Engineer: The target is DNA-directed RNA polymerases II and V subunit 8A-like, from Cucurbita: MVELLFDDIFKIERLNPDGKKFDKVTRIEAKSEKFDMFMHLDINTEIYNLKEGEKFSMALAPTLNLDGTPDTGYFLQGNRKSLADRYEYVMHGKLFRISESSGHGGKAEIDASFGGLLMMLKGDPSHCSKFELDQRLFLLIRKV

The starting design is an 81-residue minibinder: GPPPPLTEEEKEEVIELIMEFLRNRFPERDEKEFEEMKERLKSMTPEEVEKDADTFGLLISYGPGTKEKRIEMAKEIVKKQ

Predicted starting complex, target first:
């Protein structure tokens, strides 16, 4: 079974928190239950509808292969079983920034881009140890 | 055949598009953080910058037409942000 980079349940607290409307994209603001992570995440709401107060499970994975073997870049190949089969919304992207505040109660910030849809994940660094700068990853969502 | 890689001038132009895209999406971030990202991009090869732009949805490494056309389209993508 593939080892996930991150796995938690998020509750959506706000939509478009900056008051800006983006064409076909909604920025959600959410808080996670297990690791108390704060997240901004851009979603294509034409194809996947999320609303304030809803909860969703989110996983970050280095590969969709269930055996954990590296992704070769051939998505939707033939009859392969995929981690994506367990989720409702999947994006492929790149982790492009890892930052850690050195102040009291330091926080880690993790940024990824999924073809221009951005994730910012913020919280205790102890929950962010599996992330590597410039790694390719999948973001997977299902409603719970 | 595939179009040639970005020239150094085109690479710099694409880097500025990436930076503008990020500044628009993170308006509250410290300028120091953007300066660090820009320096990382400047250290990349033209081919690496093309692929990095694509991760932000700017479609420089692949997409229709010439690299010049793709850069024009990327400008429109950033403008809509």
């Amino acid at each position: 079974m593939v080892e996930l980079l991150f796995d938690d349940i998020f509750k959506i607290e706000r939509l478009n928190p900056d008051g800006k409307k983006f064409d076909k994209v909604t920025r959600i603001e959410a808080k996670s239950e297990k690791f108390d992570m704060f997240m901004h995440l851009d979603i294509n709401t034409e194809i996947y509808n999320l609303k304030e107060g809803e909860k969703f499970s989110m996983a970050l994975a280095p590969t969709l292969n269930l055996d954990g073997t590296p992704d070769t870049g051939y998505f939707l190949q033939g009859n392969r079983k995929s981690l994506a089969d367990r989720y409702e919304y999947v994006m492929h992207g790149k982790l492009f920034r890892i930052s850690e505040s050195s102040g009291h109660g330091g926080k880690a910030e993790i940024d990824a881009s999924f073809g221009g849809l951005l994730m910012m994940l913020k919280g205790d660094p102890s929950h962010c140890s599996k992330f590597e700068l410039d790694q390719r990853l999948f973001l997977l969502i299902r409603k719970v | 055949g595939p179009p040639p890689p970005l020239t150094e001038e085109e690479k710099e132009e694409v880097i500025e598009l990436i930076m503008e895209f990020l500044r628009n999406r993170f308006p509250e971030r410290d300028e120091k953080e953007f300066e660090e990202m820009k320096e990382r991009l400047k250290s990349m090869t033209p081919e690496e910058v093309e692929k990095d732009a694509d991760t932000f949805g700017l479609l420089i490494s692949y997409g229709p037409g010439t690299k010049e056309k793709r850069i024009e389209m990327a400008k429109e993508i950033v403008k809509k942000q």

Where does it sit?

Analyst: Mostly across the target's strands, where hydrophobic Phe96 and Leu118 lie among charged residues such as Asp42, Lys94, Arg97 and Asp111. All structures and binding changes here are computed, not measured in a lab.

Engineer: The first step mutates the binder's arginine 29 to tyrosine and arginine 40 to phenylalanine. What happens?

Analyst: A large predicted loss, with no reliable pose. The loop residue Arg29 pairs with the target's Glu109 and Asp111, while Arg40, in helix 2, pairs with its Asp134. Neutral rings cannot form those salt bridges, which may explain it.

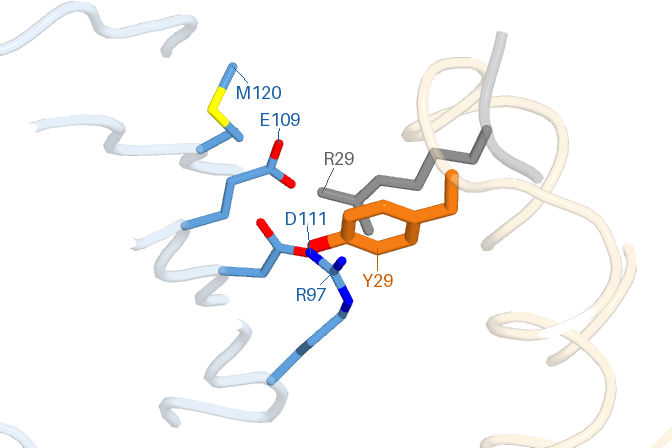
Arginine 29 to tyrosine, overlaid on the earlier pose near target Arg97, Glu109 and Asp111, with the old side chain gray, the new orange and target residues blue. Only one of the repeated predictions is pictured each time, with dashes for its possible hydrogen bonds; the text follows the consensus of the predictions, so the two can differ.

Engineer: And lysine 51 to arginine, in helix 3?

Analyst: Predicted affinity is essentially unchanged. Arginine reaches the target's Arg136, which lysine does not steadily touch, but like charges may offset that packing. The starting sequence remains the working design.

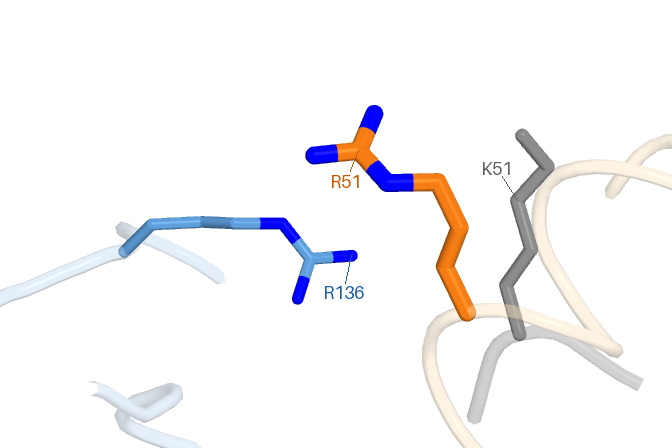
Lysine 51 to arginine, beside target Arg136.

Engineer: What about phenylalanine 21 to leucine with arginine 25 to lysine, in helix 1?

Analyst: The pair is predicted to bind more weakly. Leucine loses the ring's packing against the target's Gly116 and Leu118, and lysine loses the salt bridge to its Asp42. Either shorter side chain could be responsible.

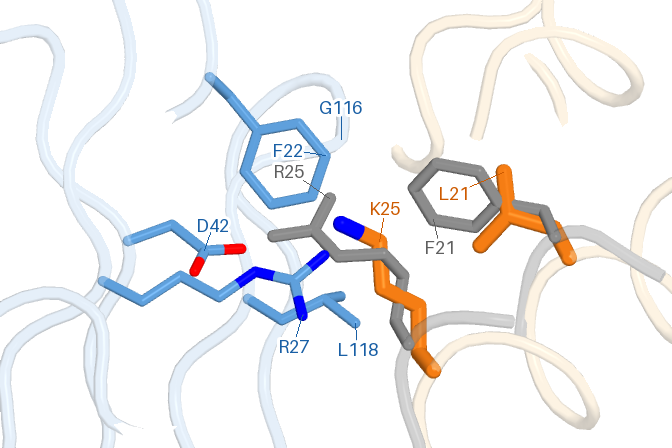
Phenylalanine 21 to leucine and arginine 25 to lysine, near target Asp42, Gly116 and Leu118.

Engineer: Methionine 37 to phenylalanine, in helix 2?

Analyst: A predicted gain, and this becomes the working design. Both side chains rest against the target's Phe96, but a rigid aromatic ring probably fits it better. The binder's Phe56 also picks up contact with the target's Leu118.

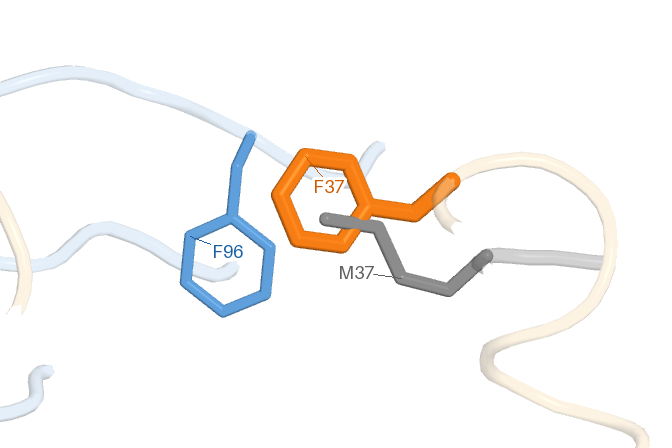
Methionine 37 to phenylalanine, against target Phe96.

Engineer: Next, lysine 51 to arginine with threonine 55 to aspartate, both in helix 3.

Analyst: Predicted affinity is higher, and both carry forward. Asp55 keeps threonine's backbone hydrogen bonds to the target's Ser113, Gly115 and Gly116, and adds salt bridges to its Lys94 and Arg136. Arg51 makes no stable contact and did little alone, so the acid is the likelier cause.

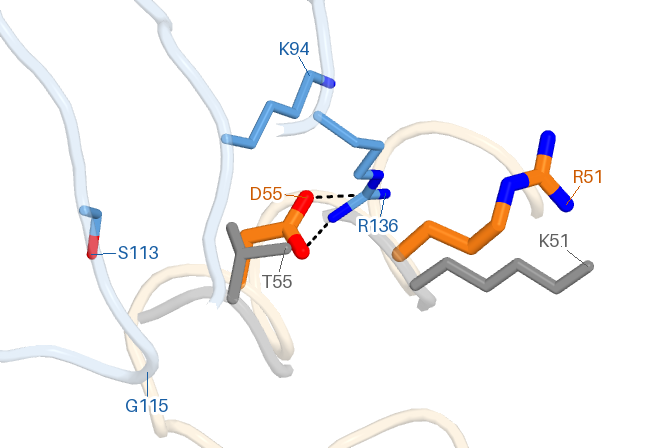
Threonine 55 to aspartate and lysine 51 to arginine, near target Lys94, Ser113 and Arg136.

Engineer: How does phenylalanine 56 to methionine fare, in the same helix?

Analyst: It is predicted to be severely damaging. The ring spans the target's Phe96, Ser113 and Leu118, whereas methionine holds only Phe96. This spot seems to need a broad side chain as well as a hydrophobic one.

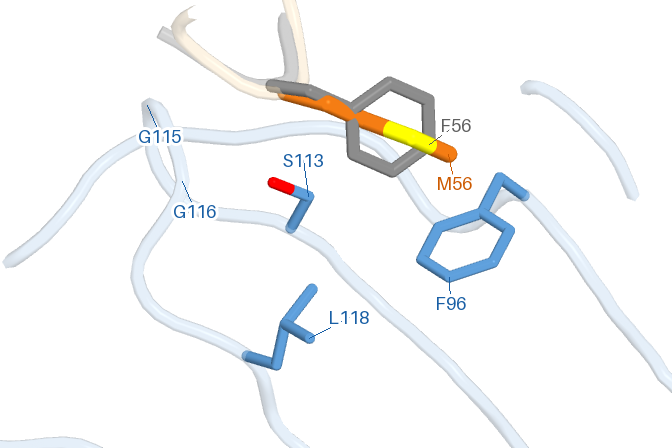
Phenylalanine 56 to methionine, near target Phe96, Ser113 and Leu118.

Engineer: Glutamate 12 to lysine in helix 1, with phenylalanine 26 to arginine in the following loop?

Analyst: A predicted loss. Arg26 still lies against the target's Leu118 and gains a salt bridge to its Asp111, though it also approaches its positive Arg27. Position 12 has no lasting target contact either way, so the cause is unclear.

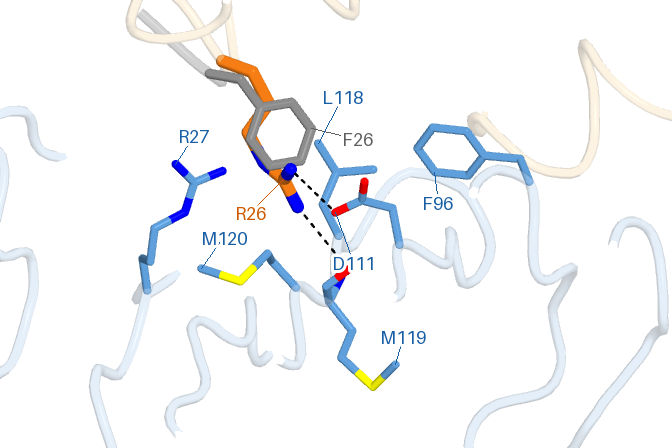
Phenylalanine 26 to arginine, near target Arg27, Asp111 and Leu118.

Engineer: Suppose we swap charges: arginine 25 to glutamate, and glutamate 33 to lysine in helix 2.

Analyst: Predicted affinity is far lower, and the model finds no convincing placement. Arg25 normally pairs with the target's Asp42, and Glu33 with its Arg97. In the old pose, both attractions would presumably become repulsions.

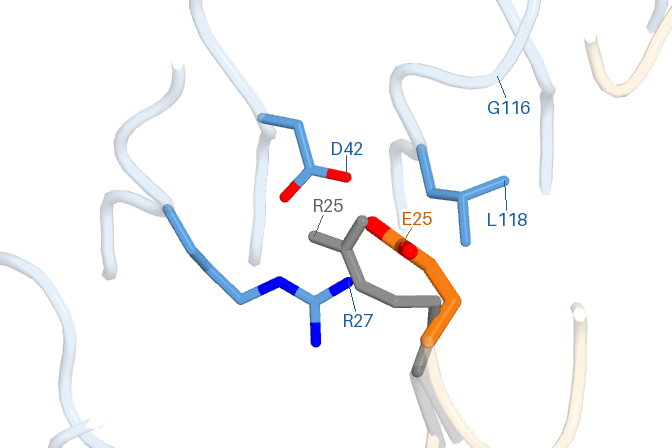
Arginine 25 to glutamate, overlaid on the earlier pose near target Arg27 and Asp42.

Engineer: Arginine 25 to lysine with phenylalanine 56 to threonine?

Analyst: That is predicted to bind much more weakly, with an uncertain pose. Lysine missed the target's Asp42 before, and threonine is probably too small to cover its Phe96 and Leu118. Their separate shares are unknown.

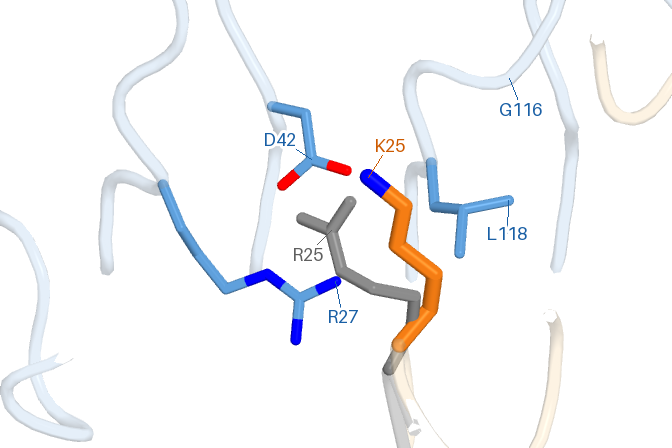
Arginine 25 to lysine, overlaid on the earlier pose near target Asp42 and Leu118.

Engineer: Now arginine 29 to tyrosine, with glutamine 81 to tryptophan at the C-terminus.

Analyst: Predicted affinity is lower. Tyr29 hydrogen-bonds to the target's Asp111 but gives up both salt bridges. Trp81 adds packing against the target's Phe22 and Val25, which glutamine at most grazes. The lost charge plausibly outweighs that addition.

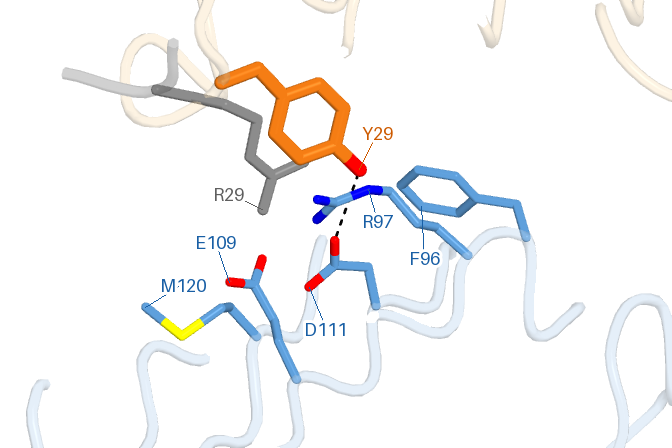
Arginine 29 to tyrosine, near target Arg97, Glu109 and Asp111.

Engineer: What does phenylalanine 26 to arginine do alone?

Analyst: It is predicted to be tolerated, with no real change, and is not kept. The salt bridge to the target's Asp111 may just compensate for the missing ring against its Leu118. This suggests that the binder's Lys12 contributed to the earlier loss.

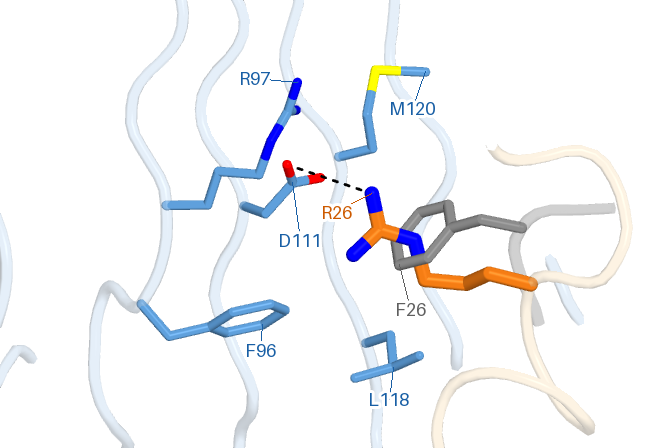
Phenylalanine 26 to arginine, beside target Asp111 and Leu118.

Engineer: Proline 2 to lysine, near the N-terminus, with arginine 40 to asparagine?

Analyst: The pair is predicted to be damaging. Arg40 hydrogen-bonds to the backbone of the target's Phe96, leans on its Leu133 and forms a salt bridge with its Asp134. Asparagine manages only a hydrogen bond to Asp134. Position 2 stays off the interface, making Asn40 the likelier cause.

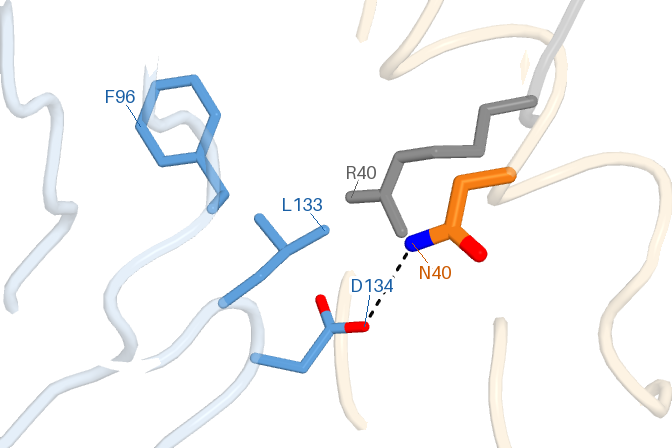
Arginine 40 to asparagine, near target Phe96, Leu133 and Asp134.

Engineer: Aspartate 52 to glutamine in helix 3, with glutamine 81 to glutamate?

Analyst: A steep predicted loss, leaving no dependable pose. Neutral glutamine cannot reproduce Asp52's salt bridge to the target's Lys94. That probably matters more than the mutation at the binder's tip, which only brushes the target, but this step cannot separate them.

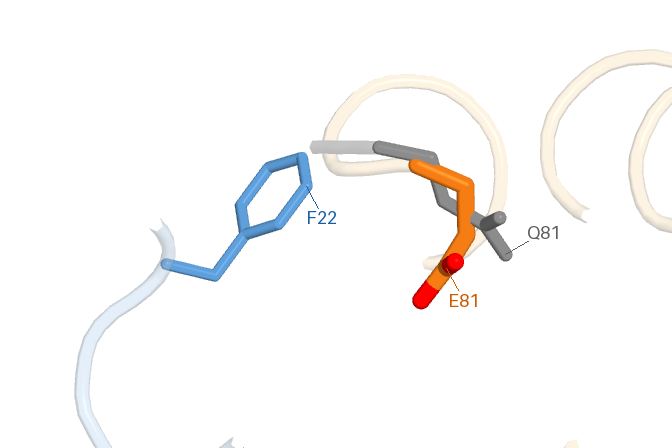
Glutamine 81 to glutamate, overlaid on the earlier pose near target Phe22.

Engineer: And arginine 25 to lysine with arginine 40 to leucine?

Analyst: Predicted affinity is again much lower, and the binder's placement is unresolved. Leucine can neither pair with the target's Asp134 nor hydrogen-bond through its side chain, and lysine may again miss the target's Asp42. Two polar anchors are probably weakened together.

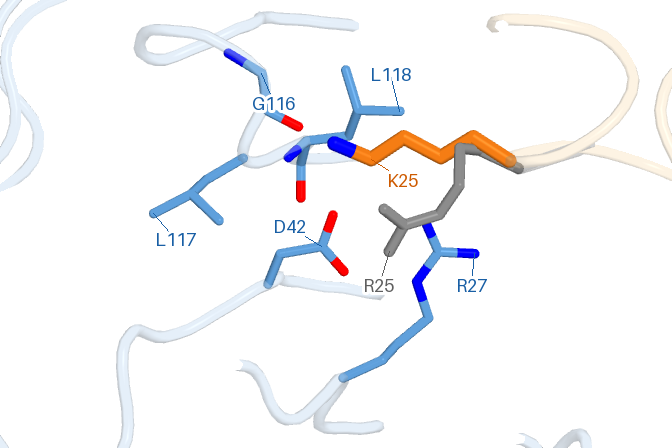
Arginine 25 to lysine, overlaid on the earlier pose near target Arg27, Asp42 and Gly116.

Engineer: Phenylalanine 26 to arginine with leucine 59 to glycine, in the loop after helix 3?

Analyst: This is predicted to be advantageous, and both join the working design. Arg26 contacts the target's Asp111 and Leu118 as before, and now hydrogen-bonds to the backbone of its Met119. Since Arg26 alone changed little, Gly59 appears to matter. Neither leucine nor glycine there holds a target contact, so any effect is probably indirect, perhaps through loop flexibility.

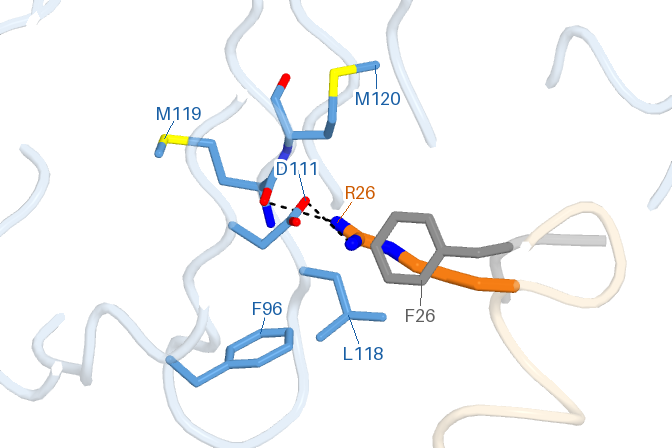
Phenylalanine 26 to arginine, near target Asp111, Leu118 and Met119.

Engineer: Lysine 79 to glutamate, in helix 4?

Analyst: Predicted affinity stays about level. Neither side chain engages the target, so the charge here seems to matter little. The working design keeps lysine.

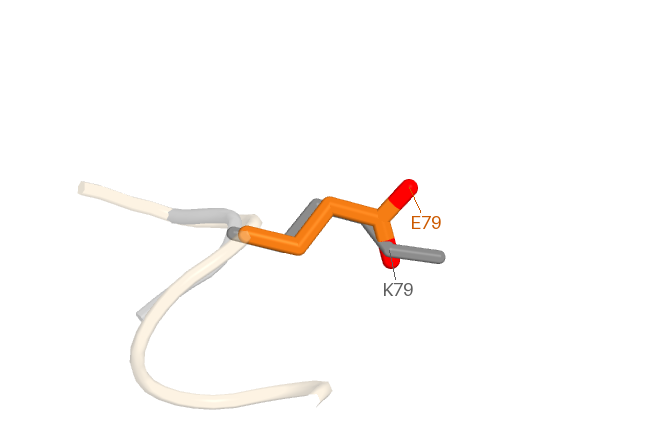
Lysine 79 to glutamate, with no target residue close enough to draw.

Engineer: Which design comes out best?

Analyst: The one combining Arg26, Phe37, Arg51, Asp55 and Gly59. It is predicted to bind much more tightly than the start, with a confidently modelled interface: GPPPPLTEEEKEEVIELIMEFLRNRRPERDEKEFEEFKERLKSMTPEEVERDADDFGLGISYGPGTKEKRIEMAKEIVKKQ

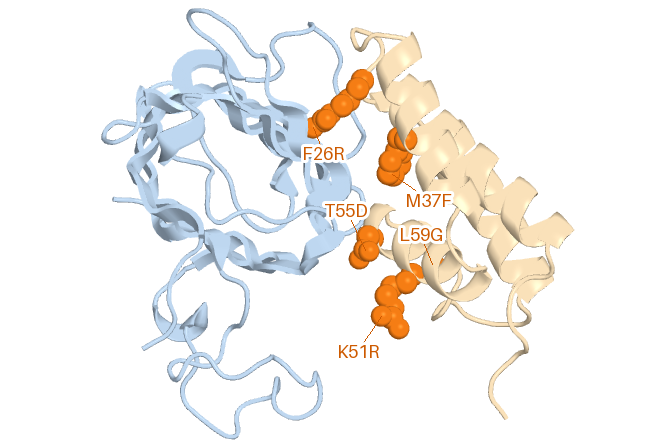
The final complex, with the target pale blue, the binder pale orange and side chains that differ from the start as orange spheres.

Engineer: So what does this target want from a binder?

Analyst: The predictions favor aromatic rings over its hydrophobic patch: the binder's Phe37 and Phe56 on the target's Phe96, with Phe56 and probably Phe21 covering its Leu118.

Around that patch, they favor complementary charges. The binder's Arg25 meets the target's Asp42, Arg29 meets Glu109 and Asp111, and Arg40 meets Asp134. Arginine at 26 also reaches Asp111, though its predicted gain appears only with Gly59. The binder's acids face the target's bases: Glu33 at Arg97, and Asp52 and Asp55 at the Lys94 and Arg136 patch.

They argue against slimmer side chains at 56, replacing the arginines at 25, 29 and 40, even with lysine at 25, and neutralizing or reversing the paired acids. Much of that evidence comes from double mutations, so the overall pattern is firmer than any one residue's share.